The target is the DNA/RNA-binding protein Alba, from the TACK group of archaea: MSENTVIVGQKPTMNYVLACLTLFHQGFNDVVIKARGKAISKAVDVANIVQKKFIPTVKVKSLELGSERLVTEKGNVVNLSTITITLTKR

The starting binder is a nanobody: EVQLVESGGGLVQAGGSLRLSCVASGIPVSKIYAAWYRQPPGNERDWVATIIREITFYADSVKGRFTVSRDNAKNTLYLQMNSLEPEDTATYYCWDVERDIWGQGTLVTVSS

The site comprises target Met14, Leu18, Leu21, Thr22, Phe24, His25, Lys52, Lys53 and Phe54 in helices, and Ile55, Pro56 and Thr57 in a loop. Numbering runs sequentially along each chain, following no antibody scheme. All structures and outcomes here are computed predictions, with no measurements behind them. Each mutant is made from the running best and compared with it.

Problem: Binder Ile55, in CDR2, rests against target Thr22 and His25. What is your best estimate: does I55L strengthen, weaken or preserve binding?

Solution: It strengthens binding greatly, by this estimate, and the mutant becomes the running best. Leu55 keeps target His25 and trades Thr22 for Leu21. Moving the side chain's branch away from the backbone probably improves its fit against the helix.

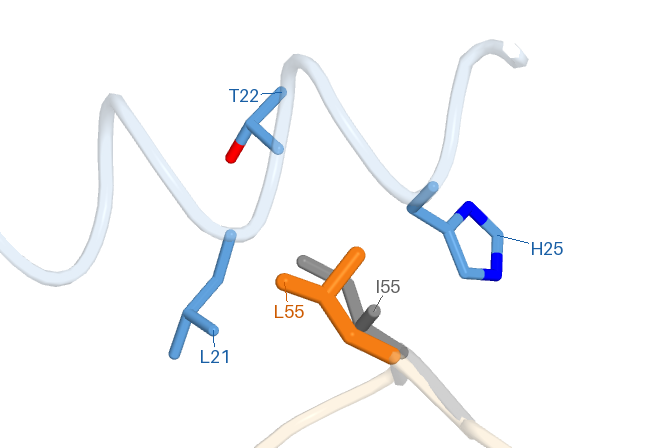
I55L is shown with the old side chain gray, the new one orange, and target Leu21, Thr22 and His25 blue. The close-ups each come from a single predicted structure, whose polar contacts are dashed; the text follows the consensus of the predictions, so the two can differ.

Problem: Binder Val97, in CDR3, touches target Lys53 and Phe54. If the running best acquires V97T, which way does binding move?

Solution: Upward, the prediction says, and the mutation is carried forward. Thr97 leaves target Phe54 but stays against Lys53 and adds a backbone hydrogen bond with it. A more polar residue of similar size may suit that lysine's surroundings.

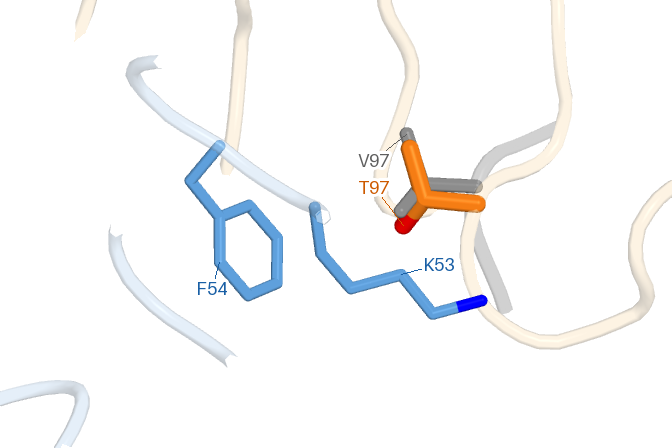
V97T appears with target Lys53 and Phe54.

Problem: Binder Ser30, in CDR1, makes no lasting contact with the target. Gain, loss or no change from S30D?

Solution: No real change is predicted, so the running best keeps serine. Asp30 also stays clear of the target, which probably explains the tolerance. Binder Arg53 settles against target Leu18 without evident benefit.

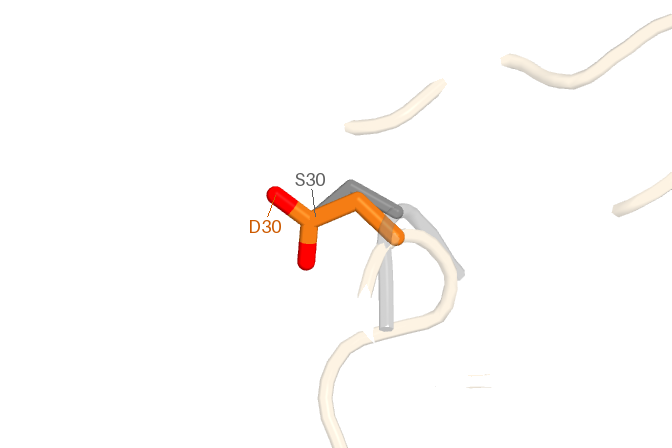
S30D has no target residue near enough to draw.

Problem: In CDR2, binder Leu55 touches target Leu21 and His25, while binder Phe57 meets target Leu21, Phe24, His25 and Ile55. Can you tell whether L55I/F57L improves or worsens binding?

Solution: It worsens predicted binding. Leu57 keeps the same partners, and the restored isoleucine touches target Leu21, Thr22 and His25. Binder Thr56 gains a backbone hydrogen bond with target His25, but binder Trp47 and Ile52 lose target Thr57 and Leu21 respectively, and binder Lys63 nears the like-charged target Lys89. Undoing I55L is a likely cost; the share of F57L is unknown.

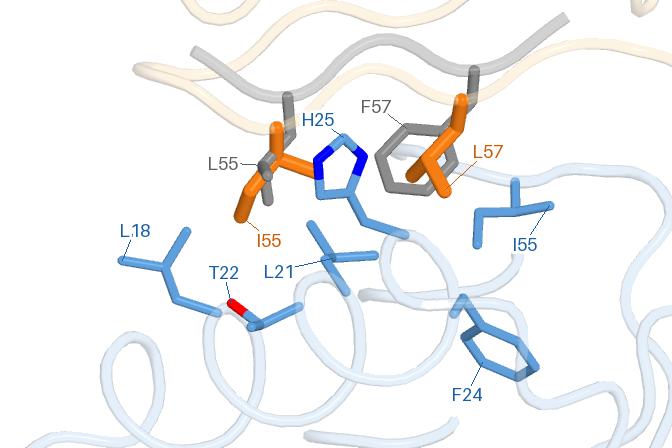
L55I/F57L appears with target Leu18, Leu21, Thr22, Phe24, His25 and Ile55.

Problem: Binder Arg53, in CDR2, only grazes target Leu18, and binder Leu55 lies on target Leu21 and His25. What is your call on R53L/L55K: keep, cut or indifferent?

Solution: Cut; predicted binding falls sharply. No reliable complex emerges, so there are no new contacts to read. A charge beside target Leu21 is a plausible cause, though neither mutation is isolated.

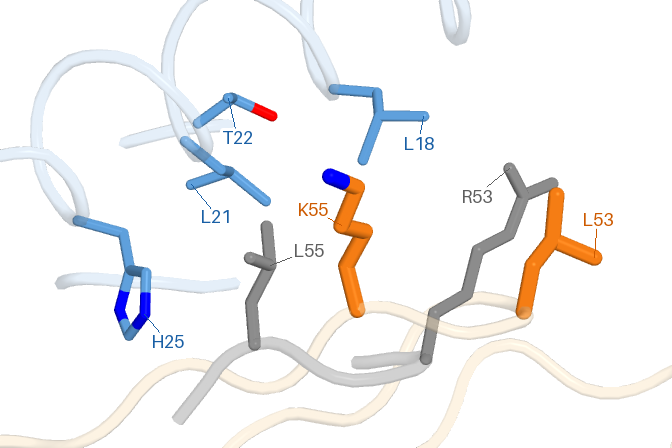
R53L/L55K appears with target Leu18, Leu21, Thr22 and His25.

Problem: Binder Tyr33, in CDR1, leans on target Met14 and Phe54, and binder Phe57 on target Leu21, Phe24, His25 and Ile55. Plainly, does Y33K/F57M help or harm binding?

Solution: It harms predicted binding badly, leaving the binder's placement uncertain. Losing both rings probably removes too much nonpolar packing, but the blame cannot be divided.

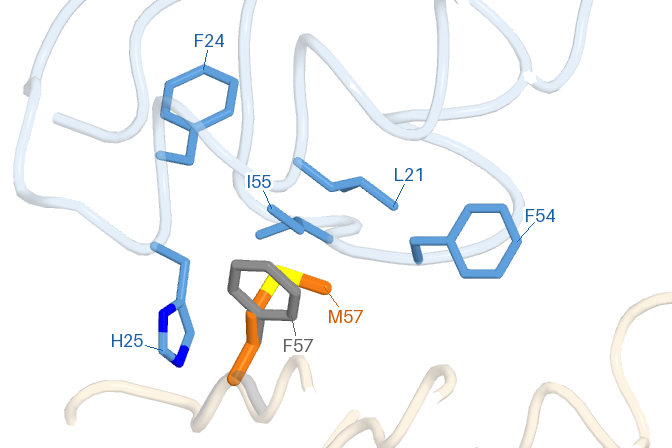
F57M, with the mutant laid onto the earlier pose, appears beside target Leu21, Phe24, His25, Phe54 and Ile55.

Problem: Binder Leu55 contacts target Leu21 and His25. Would you estimate that L55F strengthens, weakens or preserves binding?

Solution: Weakens, by this estimate. Phe55 touches target Thr22 and His25, as the starting isoleucine does. Isoleucine, leucine and phenylalanine are all hydrophobic, so leucine's advantage probably lies in its shape.

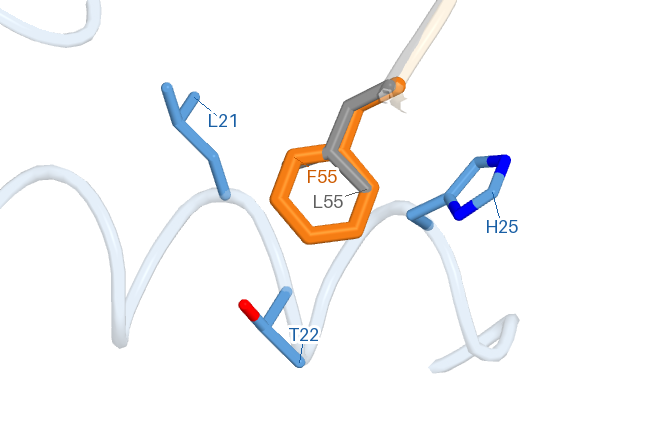
L55F appears with target Leu21, Thr22 and His25.

Problem: Binder Tyr33 sits against target Met14 and Phe54. Suppose the running best acquires Y33R: where does binding go?

Solution: Steeply downward, in the prediction. Arg33 reaches the same residues, so the contacts alone do not explain it. A flexible, charged chain may be a poor substitute for a ring against nonpolar neighbors.

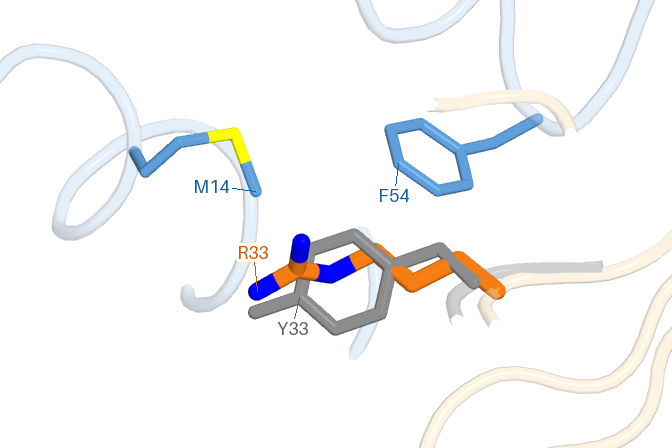
Y33R appears with target Met14 and Phe54.

Problem: Binder Leu55 has target Leu21 and His25 as partners. Gain, loss or no change from L55R?

Solution: A large predicted loss, with no dependable bound arrangement. This mutation stands alone, which supports the suspicion raised by Lys55 that a long, positive side chain suits this patch poorly.

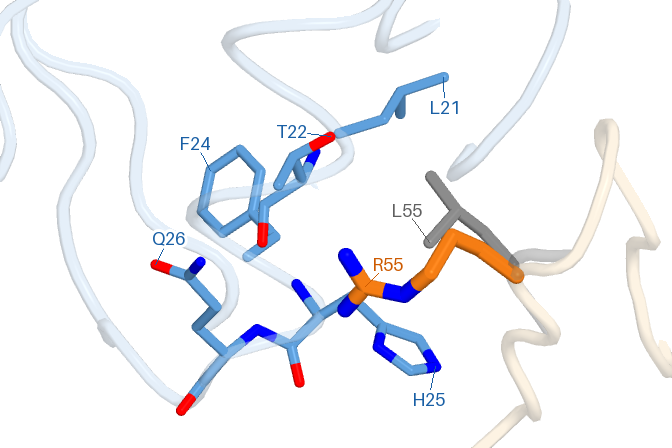
L55R, overlaid on the earlier pose, appears beside target Leu21, Thr22, Phe24, His25 and Gln26.

Problem: Binder Ile52, in CDR2, touches target Leu18, Leu21 and Phe54, while binder Glu98, in CDR3, just brushes target Met14. Can you tell whether I52V/E98L improves or worsens binding?

Solution: It improves predicted binding, and both mutations join the running best. Val52 keeps target Leu21 and Phe54 but releases Leu18, which binder Tyr33 picks up. Leu98 lies against target Met14 and Phe54. Replacing a charge with a hydrophobic group there plausibly helps, although neither mutation can be credited separately.

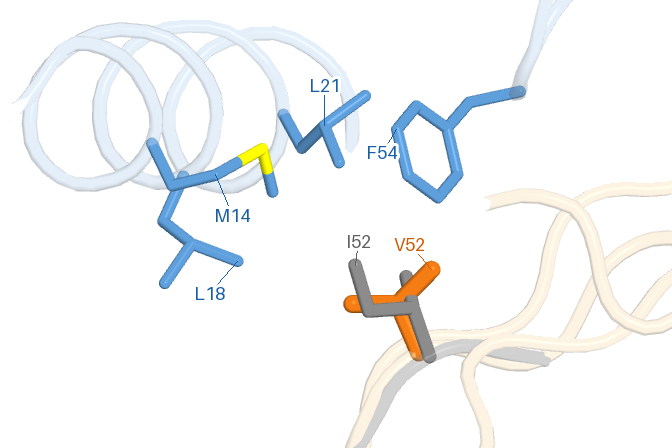
I52V appears with target Met14, Leu18, Leu21 and Phe54.

Problem: Binder Arg53 skims target Leu18, and binder Phe57 nestles among target Leu21, Phe24, His25 and Ile55. Your call on R53P/F57K: keep, cut or indifferent?

Solution: Cut; computed binding is far worse, and the binder cannot be placed with confidence. Proline may distort CDR2, lysine may bring charge into a largely nonpolar spot, or both.

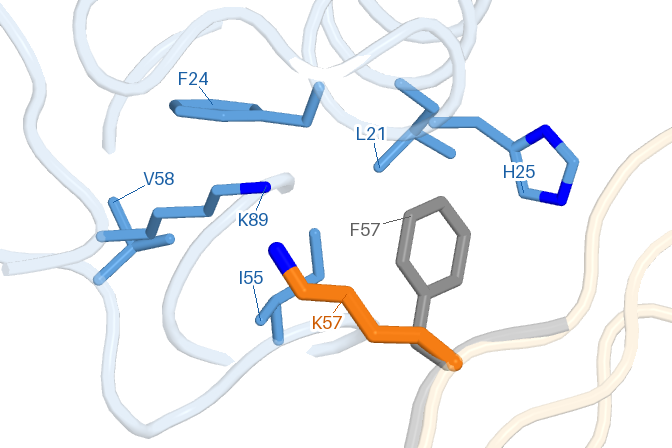
F57K, with the mutant overlaid on the earlier pose, appears beside target Leu21, Phe24, His25, Ile55, Val58 and Lys89.

Problem: Binder Val52 presses on target Leu21 and Phe54. Put plainly, does V52T help or harm binding?

Solution: It harms modelled binding. Thr52 retains target Phe54 but loses Leu21, and binder Phe57 slips off target Phe24. Threonine is nearly valine's shape, so its hydroxyl is the likely trouble. The same exchange is favorable at binder position 97, beside a target lysine, which shows how much surroundings matter.

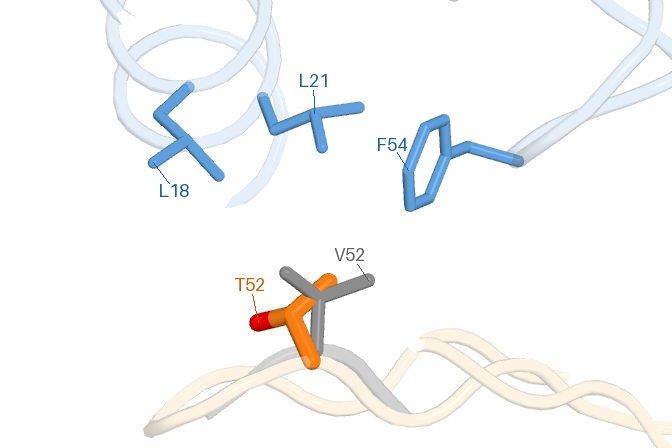
V52T appears with target Leu18, Leu21 and Phe54.

Problem: Binder Tyr33 now spans target Met14, Leu18 and Phe54. By your estimate, does Y33L strengthen, weaken or preserve binding?

Solution: It greatly weakens predicted binding. Leu33 reaches only target Phe54, and binder Leu98 loses contact with that ring. Taken with Y33R, this suggests that the position needs tyrosine's broad ring, which neither length nor hydrophobicity replaces.

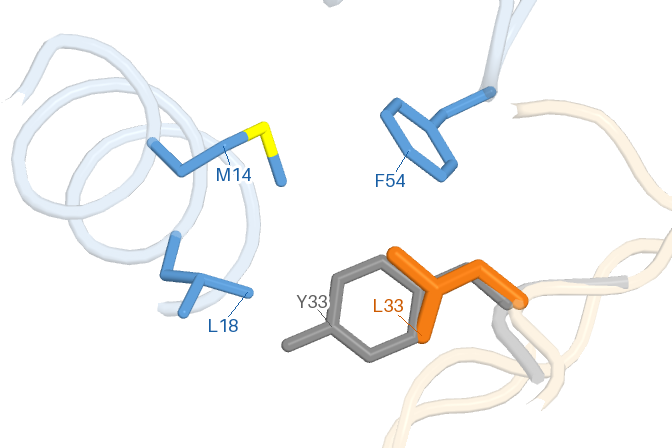
Y33L appears with target Met14, Leu18 and Phe54.

Problem: Binder Thr50, in CDR2, touches target Phe54 and hydrogen-bonds to its backbone; binder Arg53 hardly reaches target Leu18. If the running best acquires T50Y/R53L, which way does binding move?

Solution: Far downward, by prediction, with no trustworthy pose to inspect. Tyrosine may be too bulky for threonine's place and forfeit its hydrogen bond, but R53L could also contribute.

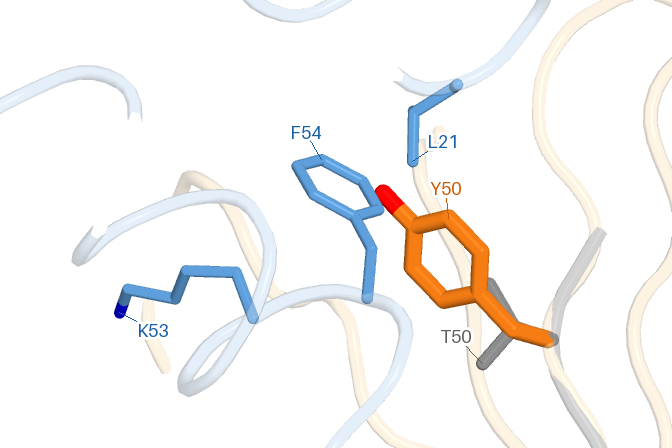
T50Y, with the mutant laid onto the earlier pose, appears beside target Leu21, Lys53 and Phe54.

Problem: Binder Phe57 contacts target Leu21, Phe24, His25 and Ile55. Gain, loss or no change from F57Y?

Solution: A predicted loss. Tyr57 adds a hydrogen bond to the backbone of target Leu21 and keeps every partner except Phe24. Accommodating the hydroxyl probably shifts the ring, at a cost the new bond does not repay.

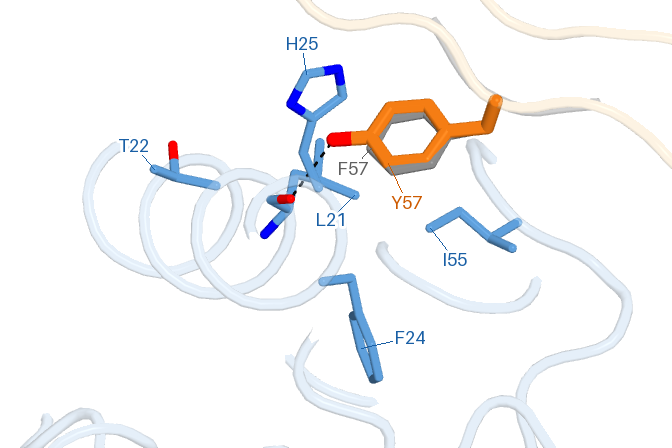
F57Y appears with target Leu21, Thr22, Phe24, His25 and Ile55.

Problem: Binder Phe57 lies among target Leu21, Phe24, His25 and Ile55, while binder Thr97 meets target Lys53 through packing and a backbone hydrogen bond. Can you say whether F57M/T97K improves or worsens binding?

Solution: It worsens expected binding severely, and the complex is too uncertain to read. Methionine gives up the ring, and Lys97 may repel target Lys53; either could be responsible.

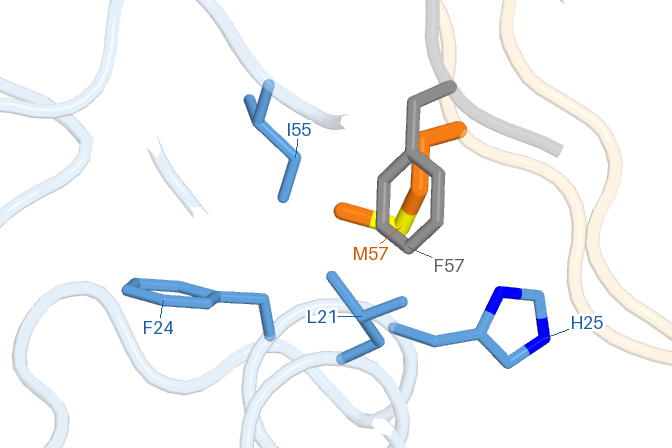
F57M appears with target Leu21, Phe24, His25 and Ile55.

Problem: Binder Thr50 touches and hydrogen-bonds to target Phe54, and binder Leu55 rests on target Leu21 and His25. Keep, cut or indifferent for T50S/L55F?

Solution: Cut; predicted binding drops a long way. Ser50 keeps the hydrogen bond but loses the packing, and Phe55 again trades target Leu21 for Thr22. Binder Trp95 and Leu98 lose target Lys53 and Phe54 respectively, while binder Arg53 gains target Leu18. L55F alone costs less in an earlier running best, suggesting that threonine's methyl group matters too.

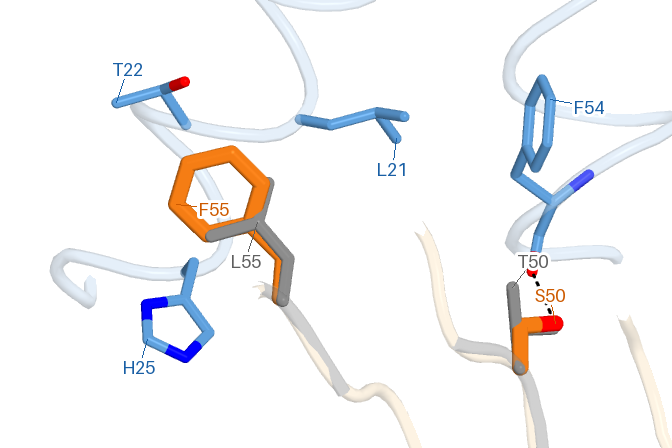
T50S/L55F appears with target Leu21, Thr22, His25 and Phe54.

Problem: Binder Phe57 adjoins target Leu21, Phe24, His25 and Ile55. What is your estimate: does F57W strengthen, weaken or preserve binding?

Solution: It weakens binding greatly, by this estimate. Trp57 loses target Phe24 while keeping the others, and binder Val52 and Leu55 both come off target Leu21. The larger ring probably props its neighbors away from the helix.

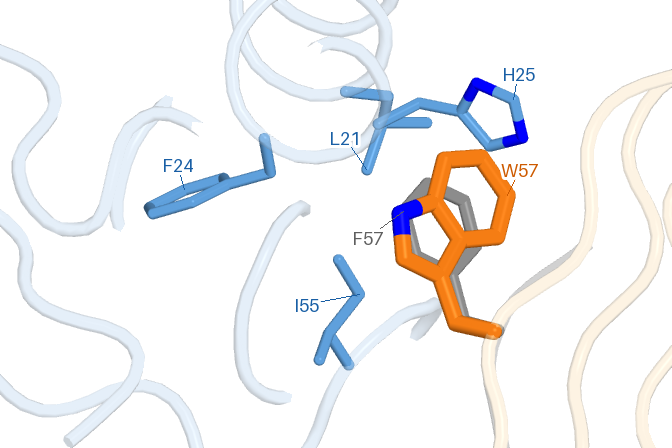
F57W appears with target Leu21, Phe24, His25 and Ile55.

The best design overall carries I52V/I55L/V97T/E98L, has a confidently modelled interface, and is predicted to bind far better than the start: EVQLVESGGGLVQAGGSLRLSCVASGIPVSKIYAAWYRQPPGNERDWVATIVRELTFYADSVKGRFTVSRDNAKNTLYLQMNSLEPEDTATYYCWDTLRDIWGQGTLVTVSS

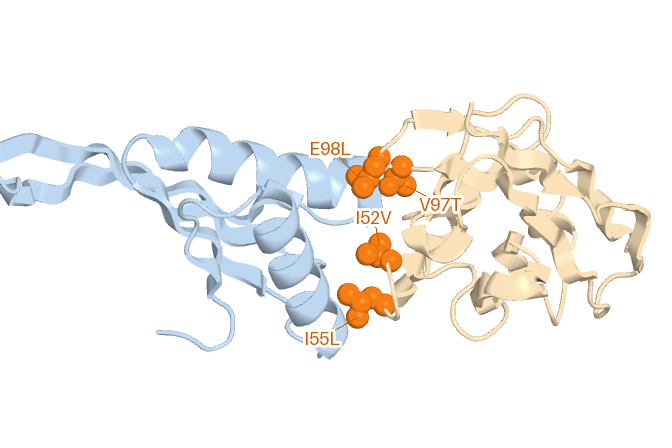
The whole final complex shows the target pale blue, the binder pale orange, and side chains that differ from the start as orange spheres.

What does this target want from a binder? The predictions favor closely fitted, largely nonpolar cover over target Met14, Leu18, Leu21, Phe24 and Phe54. On the binder, that means tyrosine's ring at 33, a compact hydrophobic residue at 52, leucine at 55 and phenylalanine at 57. Binder Leu98, favored together with Val52, extends the cover, and framework Trp47, never varied, rests on the target loop from Ile55 to Thr57.

The favored polar contacts come from small residues: binder Thr50 at the backbone of target Phe54, and binder Thr97 at target Lys53, which binder Trp95 also touches. The predictions argue against positive charge at binder positions 33 and 55, and perhaps at 57 and 97, where it appears only alongside other mutations. They also disfavor leucine at 33, an added hydroxyl at 52 or 57, and extra bulk at 55 or 57.